The target was a PucR family transcriptional regulator from Actinomadura, or possibly a single domain of that protein.

Target sequence: MEPGFRDALLATLETWLECEGSAARAADRLFCHRNTVLNRLRKIEQLTGRTLARPGDLVELVLALSALRLHGAADGAHAEGPPARNGDGRPSR

Its site was largely helical, a mixture of nonpolar, polar and charged side chains, and the binder was a miniprotein of 65 residues.

Starting binder: MSESERRFNEMVRQATPFLKEKGVSEEERKREVAYMEANDPDLIDISPEEFMRRIKEAYEALENA

Here is the predicted structure of the unmutated complex.
């Protein structure tokens, strides 16, 4: 599997979460087709054995992704925002 | 506090050392537990130990993707 593909998968999952589960809005932000987002999300489900439509599986993936990003920050050097889905109302957005 | 919320808090608490080691904030952990409680409080019947193991497995799967 290509290294850039992994980064695309992770960026897609993060963007999809930021868009509250909207593949269409995630595709707009990623400048790709909606089907590309869906295919990448399906790939993540296959790799992890999780189903994004199941809240428990989704939570496990969100926490794992956060751990991976924070632990590997010196690794990846990705400049990404927090996954702020549940409206804590912070003015910085 | 509901019994389901107590169970989820204990599950997240058991995973806290791993998540805290990786830098996942307490606020993020609490937000995700609240999401799980609000959407599917009865669908998860796993032990706190298995919850931690599942999170570690997901972490490794994403890392190796």
């Amino acid at each position: 599997m290509e290294p850039g593909f992994r980064d695309a998968l992770l960026a897609t999952l993060e963007t999809w979460l930021e868009c509250e589960g909207s593949a269409a809005r995630a595709a707009d932000r990623l400048f790709c087709h909606r089907n590309t987002v869906l295919n990448r999300l399906r790939k993540i489900e296959q790799l992890t054995g999780r189903t994004l439509a199941r809240p428990g599986d989704l939570v496990e993936l969100v926490l794992a992704l956060s751990a991976l990003r924070l632990h590997g920050a010196a690794d990846g050097a990705h400049a990404e925002g927090p996954p702020a889905r549940n409206g804590d109302g912070r003015p910085s957005r | 506090m509901s019994e389901s919320e107590r169970r989820f808090n204990e599950m997240v608490r058991q995973a806290t050392p791993f998540l805290k080691e990786k830098g996942v904030s307490e606020e993020e952990r609490k937000r995700e537990v609240a999401y799980m409680e609000a959407n599917d409080p009865d669908l998860i019947d796993i032990s706190p130990e298995e919850f931690m193991r599942r999170i570690k497995e997901a972490y490794e799967a994403l890392e190796n993707a």

Most of the site lay between target Pro55 and Arg69, with contributions from earlier residues such as target Arg6, Thr48 and Arg50. Below, residues belong to the binder unless assigned to the target. Every structure was modeled, and every verdict on binding was predicted from a modeled interface rather than measured.

The starting design, the first incumbent, could not be placed reliably on the target. Round 1 put aspartate in place of Glu32 and valine in place of Ile55, and was predicted to boost binding greatly. Asp32, on helix 2, lay against target Leu63 and hydrogen-bonded to target Ser66, while Val55, on helix 3, met target Glu60 and Leu63. Each change kept the chemistry but removed a carbon, perhaps letting the helices settle closer around that leucine. Neither could be credited alone, and both entered the new incumbent.

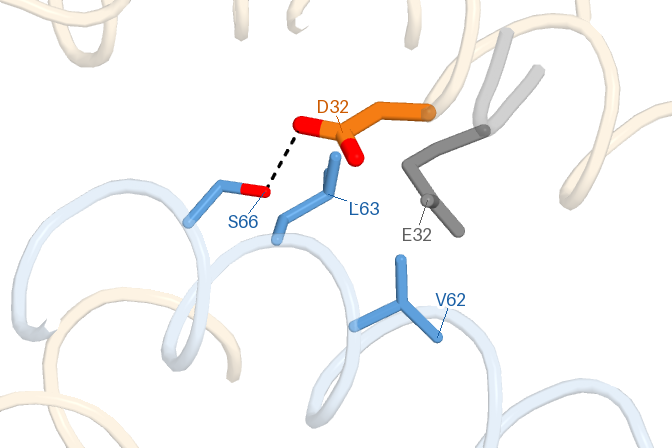
Aspartate (orange) in place of Glu32 (gray) beside target Val62, Leu63 and Ser66 (blue), with the old binder laid onto the new pose. Dashes in these pictures mark polar contacts in a single prediction; only those that persist from model to model count as bonds in the text.

Round 2 tried leucine in place of Phe51 and isoleucine in place of Glu57, and ranked far worse. On the incumbent's helix 3, Phe51 rested on target Val59, Glu60 and Leu63, and Glu57 formed a salt bridge with target Arg50. Leucine offers less surface than an aromatic ring, and isoleucine cannot pair with a charge. Either loss might explain why the variant had no dependable placement, and it was dropped.

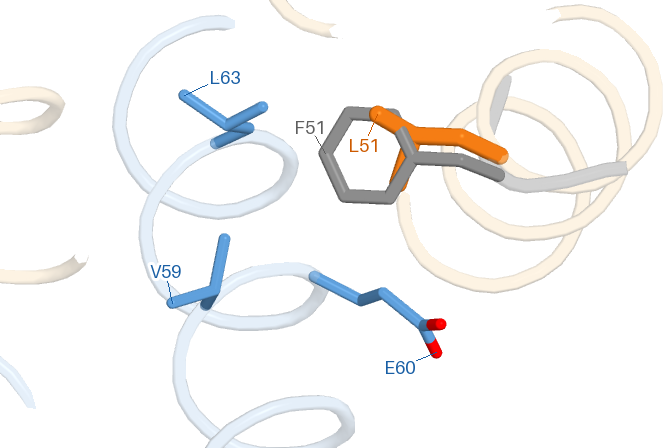
Leucine in place of Phe51, overlaid on the earlier pose near target Val59, Glu60 and Leu63.

In round 3, proline in place of Ile44 and arginine in place of Ala58 were computed to be highly unfavorable. Ile44 had no lasting contact with the target, but proline could have distorted helix 2. Ala58, on helix 3, sat against target Arg50, where an arginine would add both bulk and a repelling charge. No convincing complex emerged, and the incumbent stood.

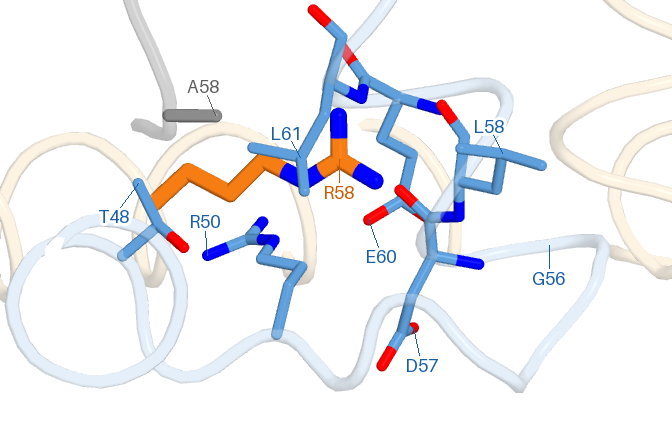
Arginine in place of Ala58, overlaid on the earlier pose among target residues including Thr48, Arg50 and Leu61.

Valine in place of Ala58 and histidine in place of Glu63, in round 4, were predicted to diminish binding sharply. Ala58 had adjoined target Arg50, while Glu63, farther along helix 3, had made a backbone hydrogen bond with target Arg6 and touched target Leu68. The variant's position was too uncertain to show which contact suffered, and neither change was adopted from this round.

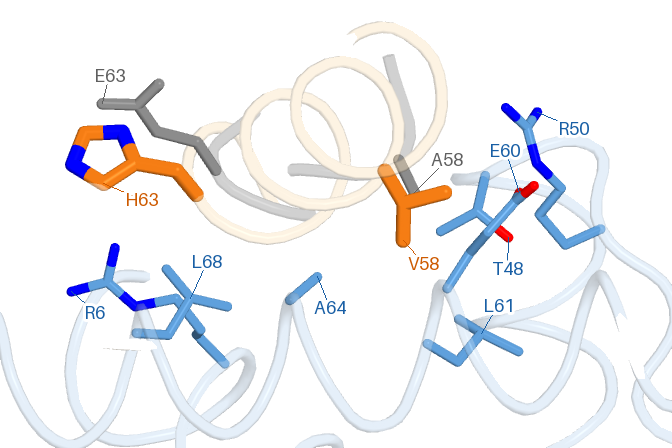
Valine in place of Ala58 and histidine in place of Glu63, with target residues including Arg6, Arg50 and Leu68.

Round 5 put histidine in place of Asn39 and alanine in place of Ile44, giving what was expected to be a much weaker binder. On helix 2, Asn39 had only grazed target Pro55 and Val59, and Ile44 had no regular partner on the target. Such light contacts did not explain why the modeled complex became unreliable. The incumbent stayed.

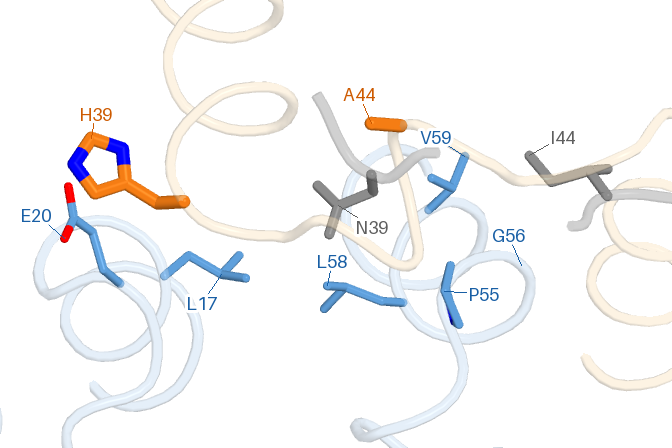
Histidine in place of Asn39 and alanine in place of Ile44, overlaid on the earlier pose near target Pro55, Leu58 and Val59.

With lysine in place of Arg31 and tyrosine in place of Glu57, round 6 ranked far worse and was discarded. Arg31, on helix 2, had merely brushed target Glu18, whereas Glu57 had paired with target Arg50. As in round 2, removing that negative charge coincided with losing a trustworthy pose. This suggested that the salt bridge mattered, though neither round tested it alone.

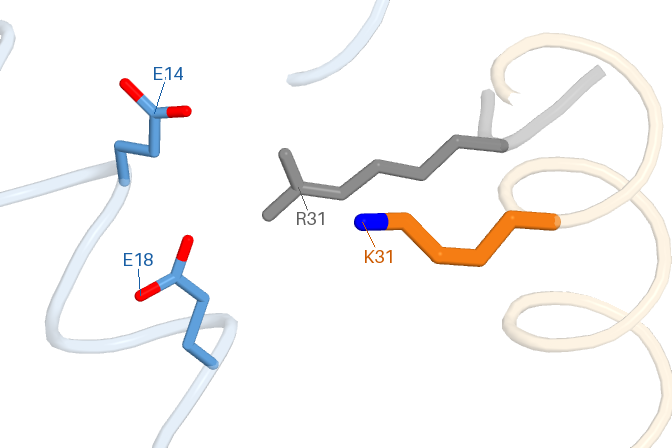
Lysine in place of Arg31, overlaid on the earlier pose near target Glu14 and Glu18.

Round 7, with threonine in place of Leu43 and proline in place of Tyr59, was predicted to be very harmful. Leu43, on helix 2, had no consistent target contact at this stage, but Tyr59 covered target Ala64, Ala67 and Leu68. Proline removed that ring and lacks the amide hydrogen a helix relies on, so it may also have bent helix 3. The variant found no clear seat and was set aside.

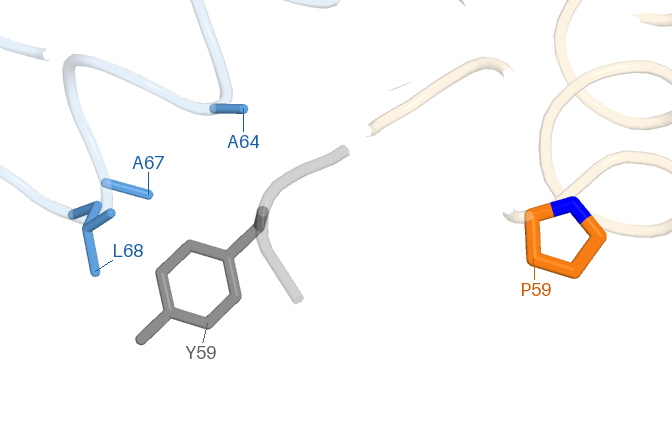
Proline in place of Tyr59, overlaid on the earlier pose beside target Ala64, Ala67 and Leu68.

Round 8 put isoleucine in place of Val55 and serine in place of Glu60, a pair computed to be strongly unfavorable. Val55 had fitted against target Glu60 and Leu63, while the binder's own Glu60 had no stable contact across the interface. With the original isoleucine back, the pose became uncertain again, hinting that space at position 55 was tight, although serine might also have destabilized helix 3. The incumbent was retained.

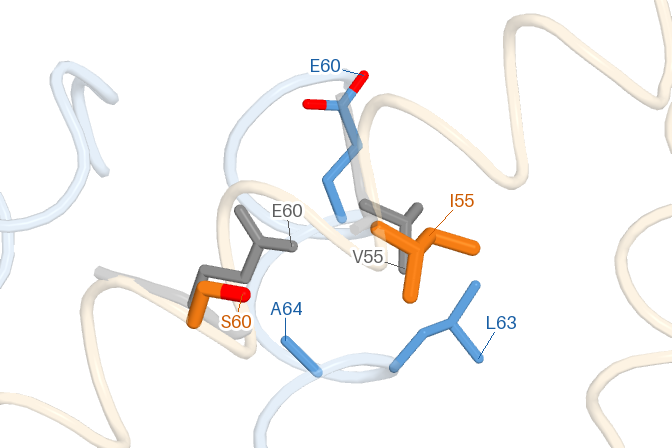
Isoleucine in place of Val55 and serine in place of binder Glu60, with target Glu60, Leu63 and Ala64.

Round 9 combined glutamate in place of Ala15, valine in place of Tyr35 and serine in place of Ile44, and ranked far worse. Tyr35, on helix 2, had spanned target Leu17, Leu58 and Val62, a nonpolar patch that valine would probably cover poorly. Ala15, on helix 1, had skimmed target Leu63, an unpromising neighbor for a charge, and Ile44 had held no steady contact. The variant could not be positioned with confidence, and none of its changes was kept.

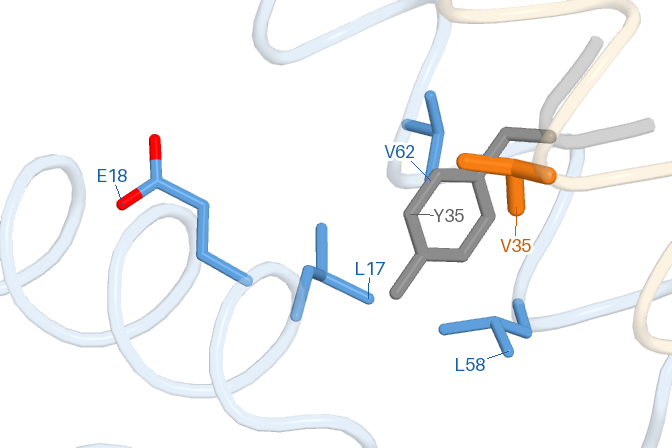
Valine in place of Tyr35, overlaid on the earlier pose near target Leu17, Glu18, Leu58 and Val62.

Round 10 combined leucine in place of Gln14, glutamine in place of Glu28 and alanine in place of Asp40, and was predicted to be very helpful. On helix 2, Glu28 had scarcely reached target Ser66, but Gln28 hydrogen-bonded to it, plausibly because an amide can donate as well as accept such bonds. Positions 14 and 40 had no persistent target contact before or after, though they could have helped indirectly, since leucine and alanine suit helices. Elsewhere, Arg54 settled against target Arg50, and Leu19 left target Ala67. All three changes passed into the new incumbent, their separate shares unknown.

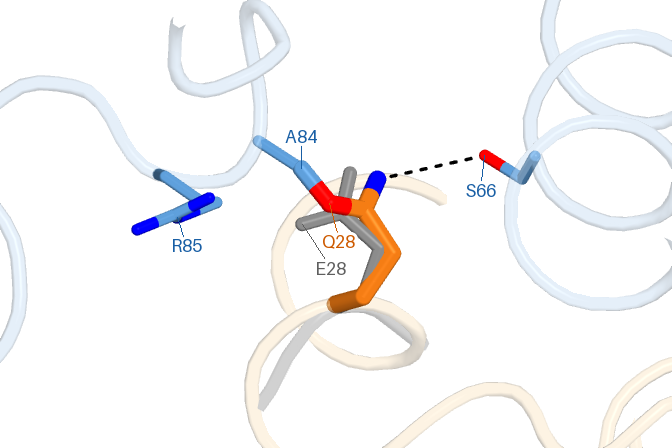
Glutamine in place of Glu28 near target Ser66, Ala84 and Arg85, with the old binder laid onto the new pose.

Histidine in place of Lys22 and tyrosine in place of Phe51, in round 11, were predicted to diminish binding greatly. His22, on helix 1, still touched target Ala67 as lysine had. Tyr51 kept target Glu60 and Leu63 but lost target Val59, perhaps because its hydroxyl fitted poorly by a nonpolar surface. Asn39, Asp42 and Arg54 also stopped pressing against target Val59, Pro55 and Arg50, respectively, suggesting a wider shift. The incumbent held.

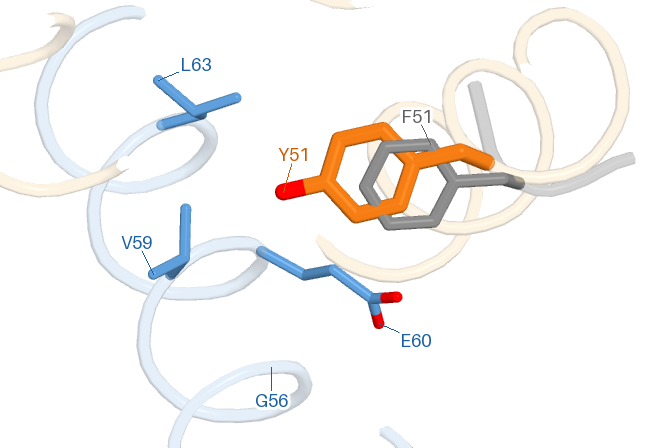
Tyrosine in place of Phe51 beside target Gly56, Val59, Glu60 and Leu63.

Round 12 tried alanine in place of Asp42 and valine in place of Ala58, and ranked better, becoming the incumbent. Ala42, on helix 2, lay against target Pro55 as aspartate had. Where Ala58 had made only glancing contact with target Thr48, Arg50, Leu61 and Ala64, Val58 nestled among them, apparently filling a small hollow. Meanwhile Tyr59 lost target Ala64, and Leu62 lost target Ile44. The same valine had appeared in round 4, so that setback probably reflected His63 or the different surrounding sequence. A poorly ranked pair does not condemn both of its members.

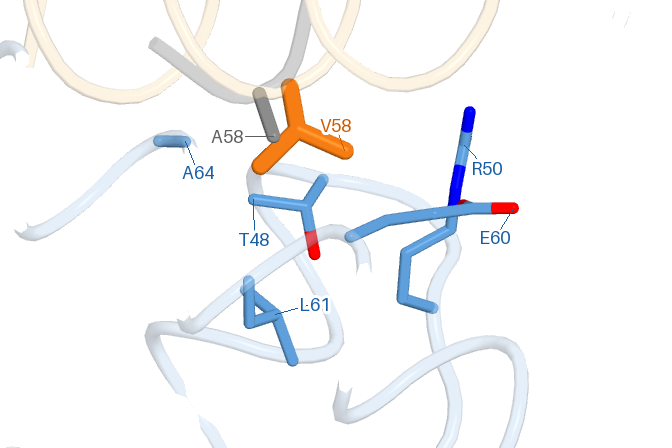
Valine in place of Ala58 among target Thr48, Arg50, Glu60, Leu61 and Ala64.

In round 13, isoleucine in place of Asn39 and lysine in place of Arg54 were expected to make a far weaker binder. Ile39 kept target Val59 and added target Pro55. On helix 3, Lys54 preserved a backbone hydrogen bond with target Arg50 and still touched target Glu60, but it lost arginine's salt bridges to target Asp57 and Glu60 and its close fit against target Arg50. Arginine's broad charged group can probably span those acids in a way lysine's amine cannot. Both changes were rejected.

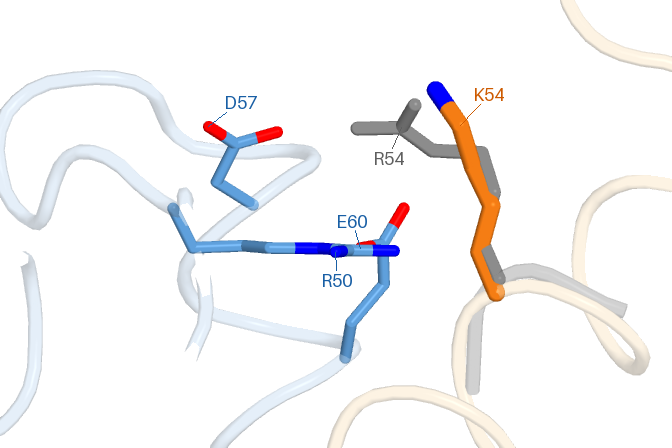
Lysine in place of Arg54 beside target Arg50, Asp57 and Glu60.

Round 14 put glutamate in place of Arg31 and lysine in place of Ala42, and was computed to be unfavorable. Neither residue at position 31 engaged the target steadily, and Lys42 met target Pro55 just as alanine did. The contacts left this result unexplained, and the incumbent remained.

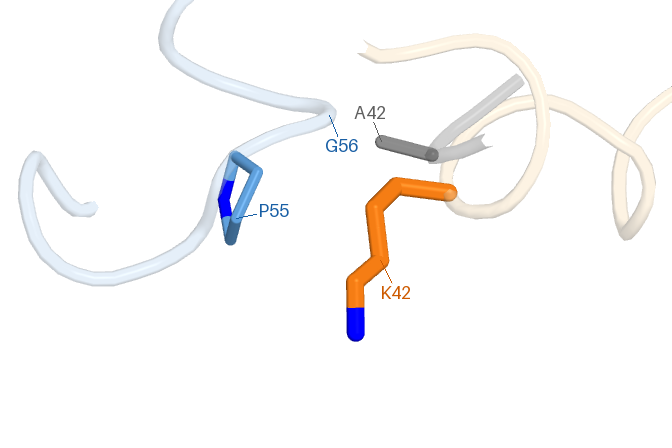
Lysine in place of Ala42 beside target Pro55 and Gly56.

Aspartate in place of Gly23 and asparagine in place of Ala42, in round 15, were predicted to be very harmful. Gly23 had lightly touched target Arg69 from a loop, and Ala42 had rested on target Pro55. Glycine permits backbone angles that most residues resist, so replacing it may have strained the turn, but the variant gave no reliable pose in which to check. It was not carried forward.

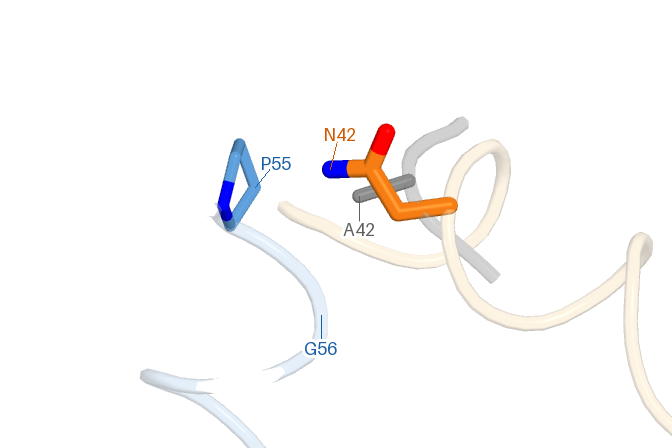
Asparagine in place of Ala42 beside target Pro55 and Gly56.

Round 16 put tryptophan in place of Val58 and serine in place of Ala61, and ranked far worse. Trp58 kept target Thr48, Arg50 and Leu61 and reached target Leu52 and Glu60, but lost target Ala64. Ser61, like alanine, touched target Thr48. Binder Arg54 lost its backbone hydrogen bond and close fit with target Arg50 and approached the target's own Arg54, a like charge. The backbone hydrogen bond with target Arg6 passed from Glu63 to Leu62, and Tyr59 regained target Ala64. The large ring seemed to have displaced helix 3, and the incumbent stood.

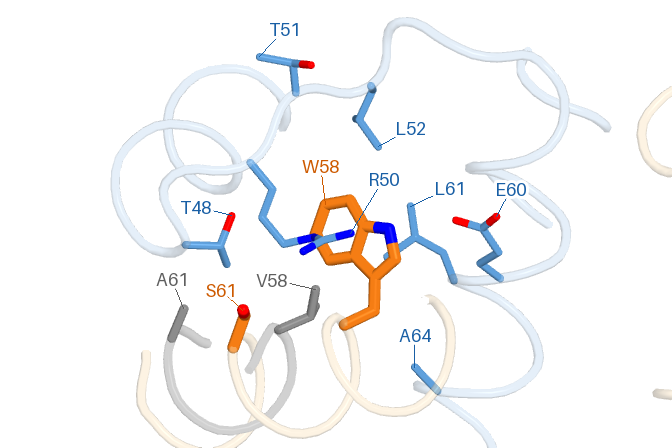
Tryptophan in place of Val58 and serine in place of Ala61, with target residues including Thr48, Arg50, Leu52 and Ala64.

The best design overall came from round 12 and carried Leu14, Gln28, Asp32, Ala40, Ala42, Val55 and Val58. It ranked far better than the start, and its interface was predicted with confidence.

Final binder: MSESERRFNEMVRLATPFLKEKGVSEEQRKRDVAYMEANAPALIDISPEEFMRRVKEVYEALENA

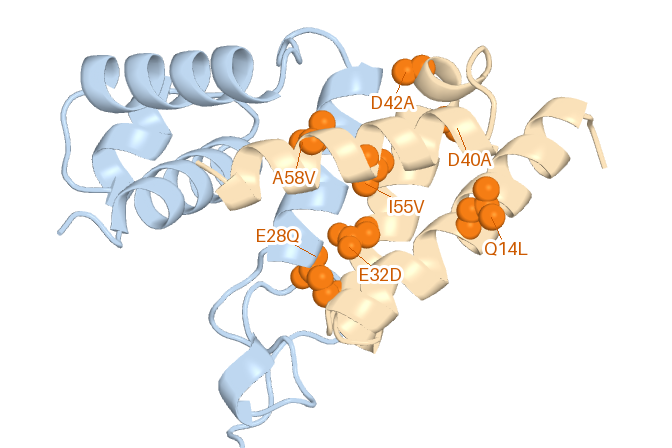
The whole final complex, with the target pale blue, the binder pale orange and the side chains that differ from the start as orange spheres.

The predictions favored a binder whose helix 3 carried most of the interface with closely sized nonpolar side chains: phenylalanine at 51 over target Val59 and Leu63, valine at 55 beside that same leucine, and valine at 58 among target Thr48, Leu61 and Ala64. Tyr59 and Leu62 extended this surface to target Leu68, and Glu63 made a backbone hydrogen bond with target Arg6. Complementary charges lay alongside, with Arg54 facing target Asp57 and Glu60, and Glu57 facing target Arg50. Helix 2 supplied the polar Gln28 and Asp32 for target Ser66, the aromatic Tyr35 for target Val59 and Val62, Met36 for target Leu63 and a small Ala42 for target Pro55, while Phe18 and Lys22 on helix 1 covered target Ala67.

The predictions disfavored designs with a larger residue at 55, a very bulky one at 58, leucine or tyrosine at 51, lysine at 54, no negative charge at 57, proline in a helix, or no glycine at 23. Because every round made several changes at once, each of these preferences remained an inference about what this target favors.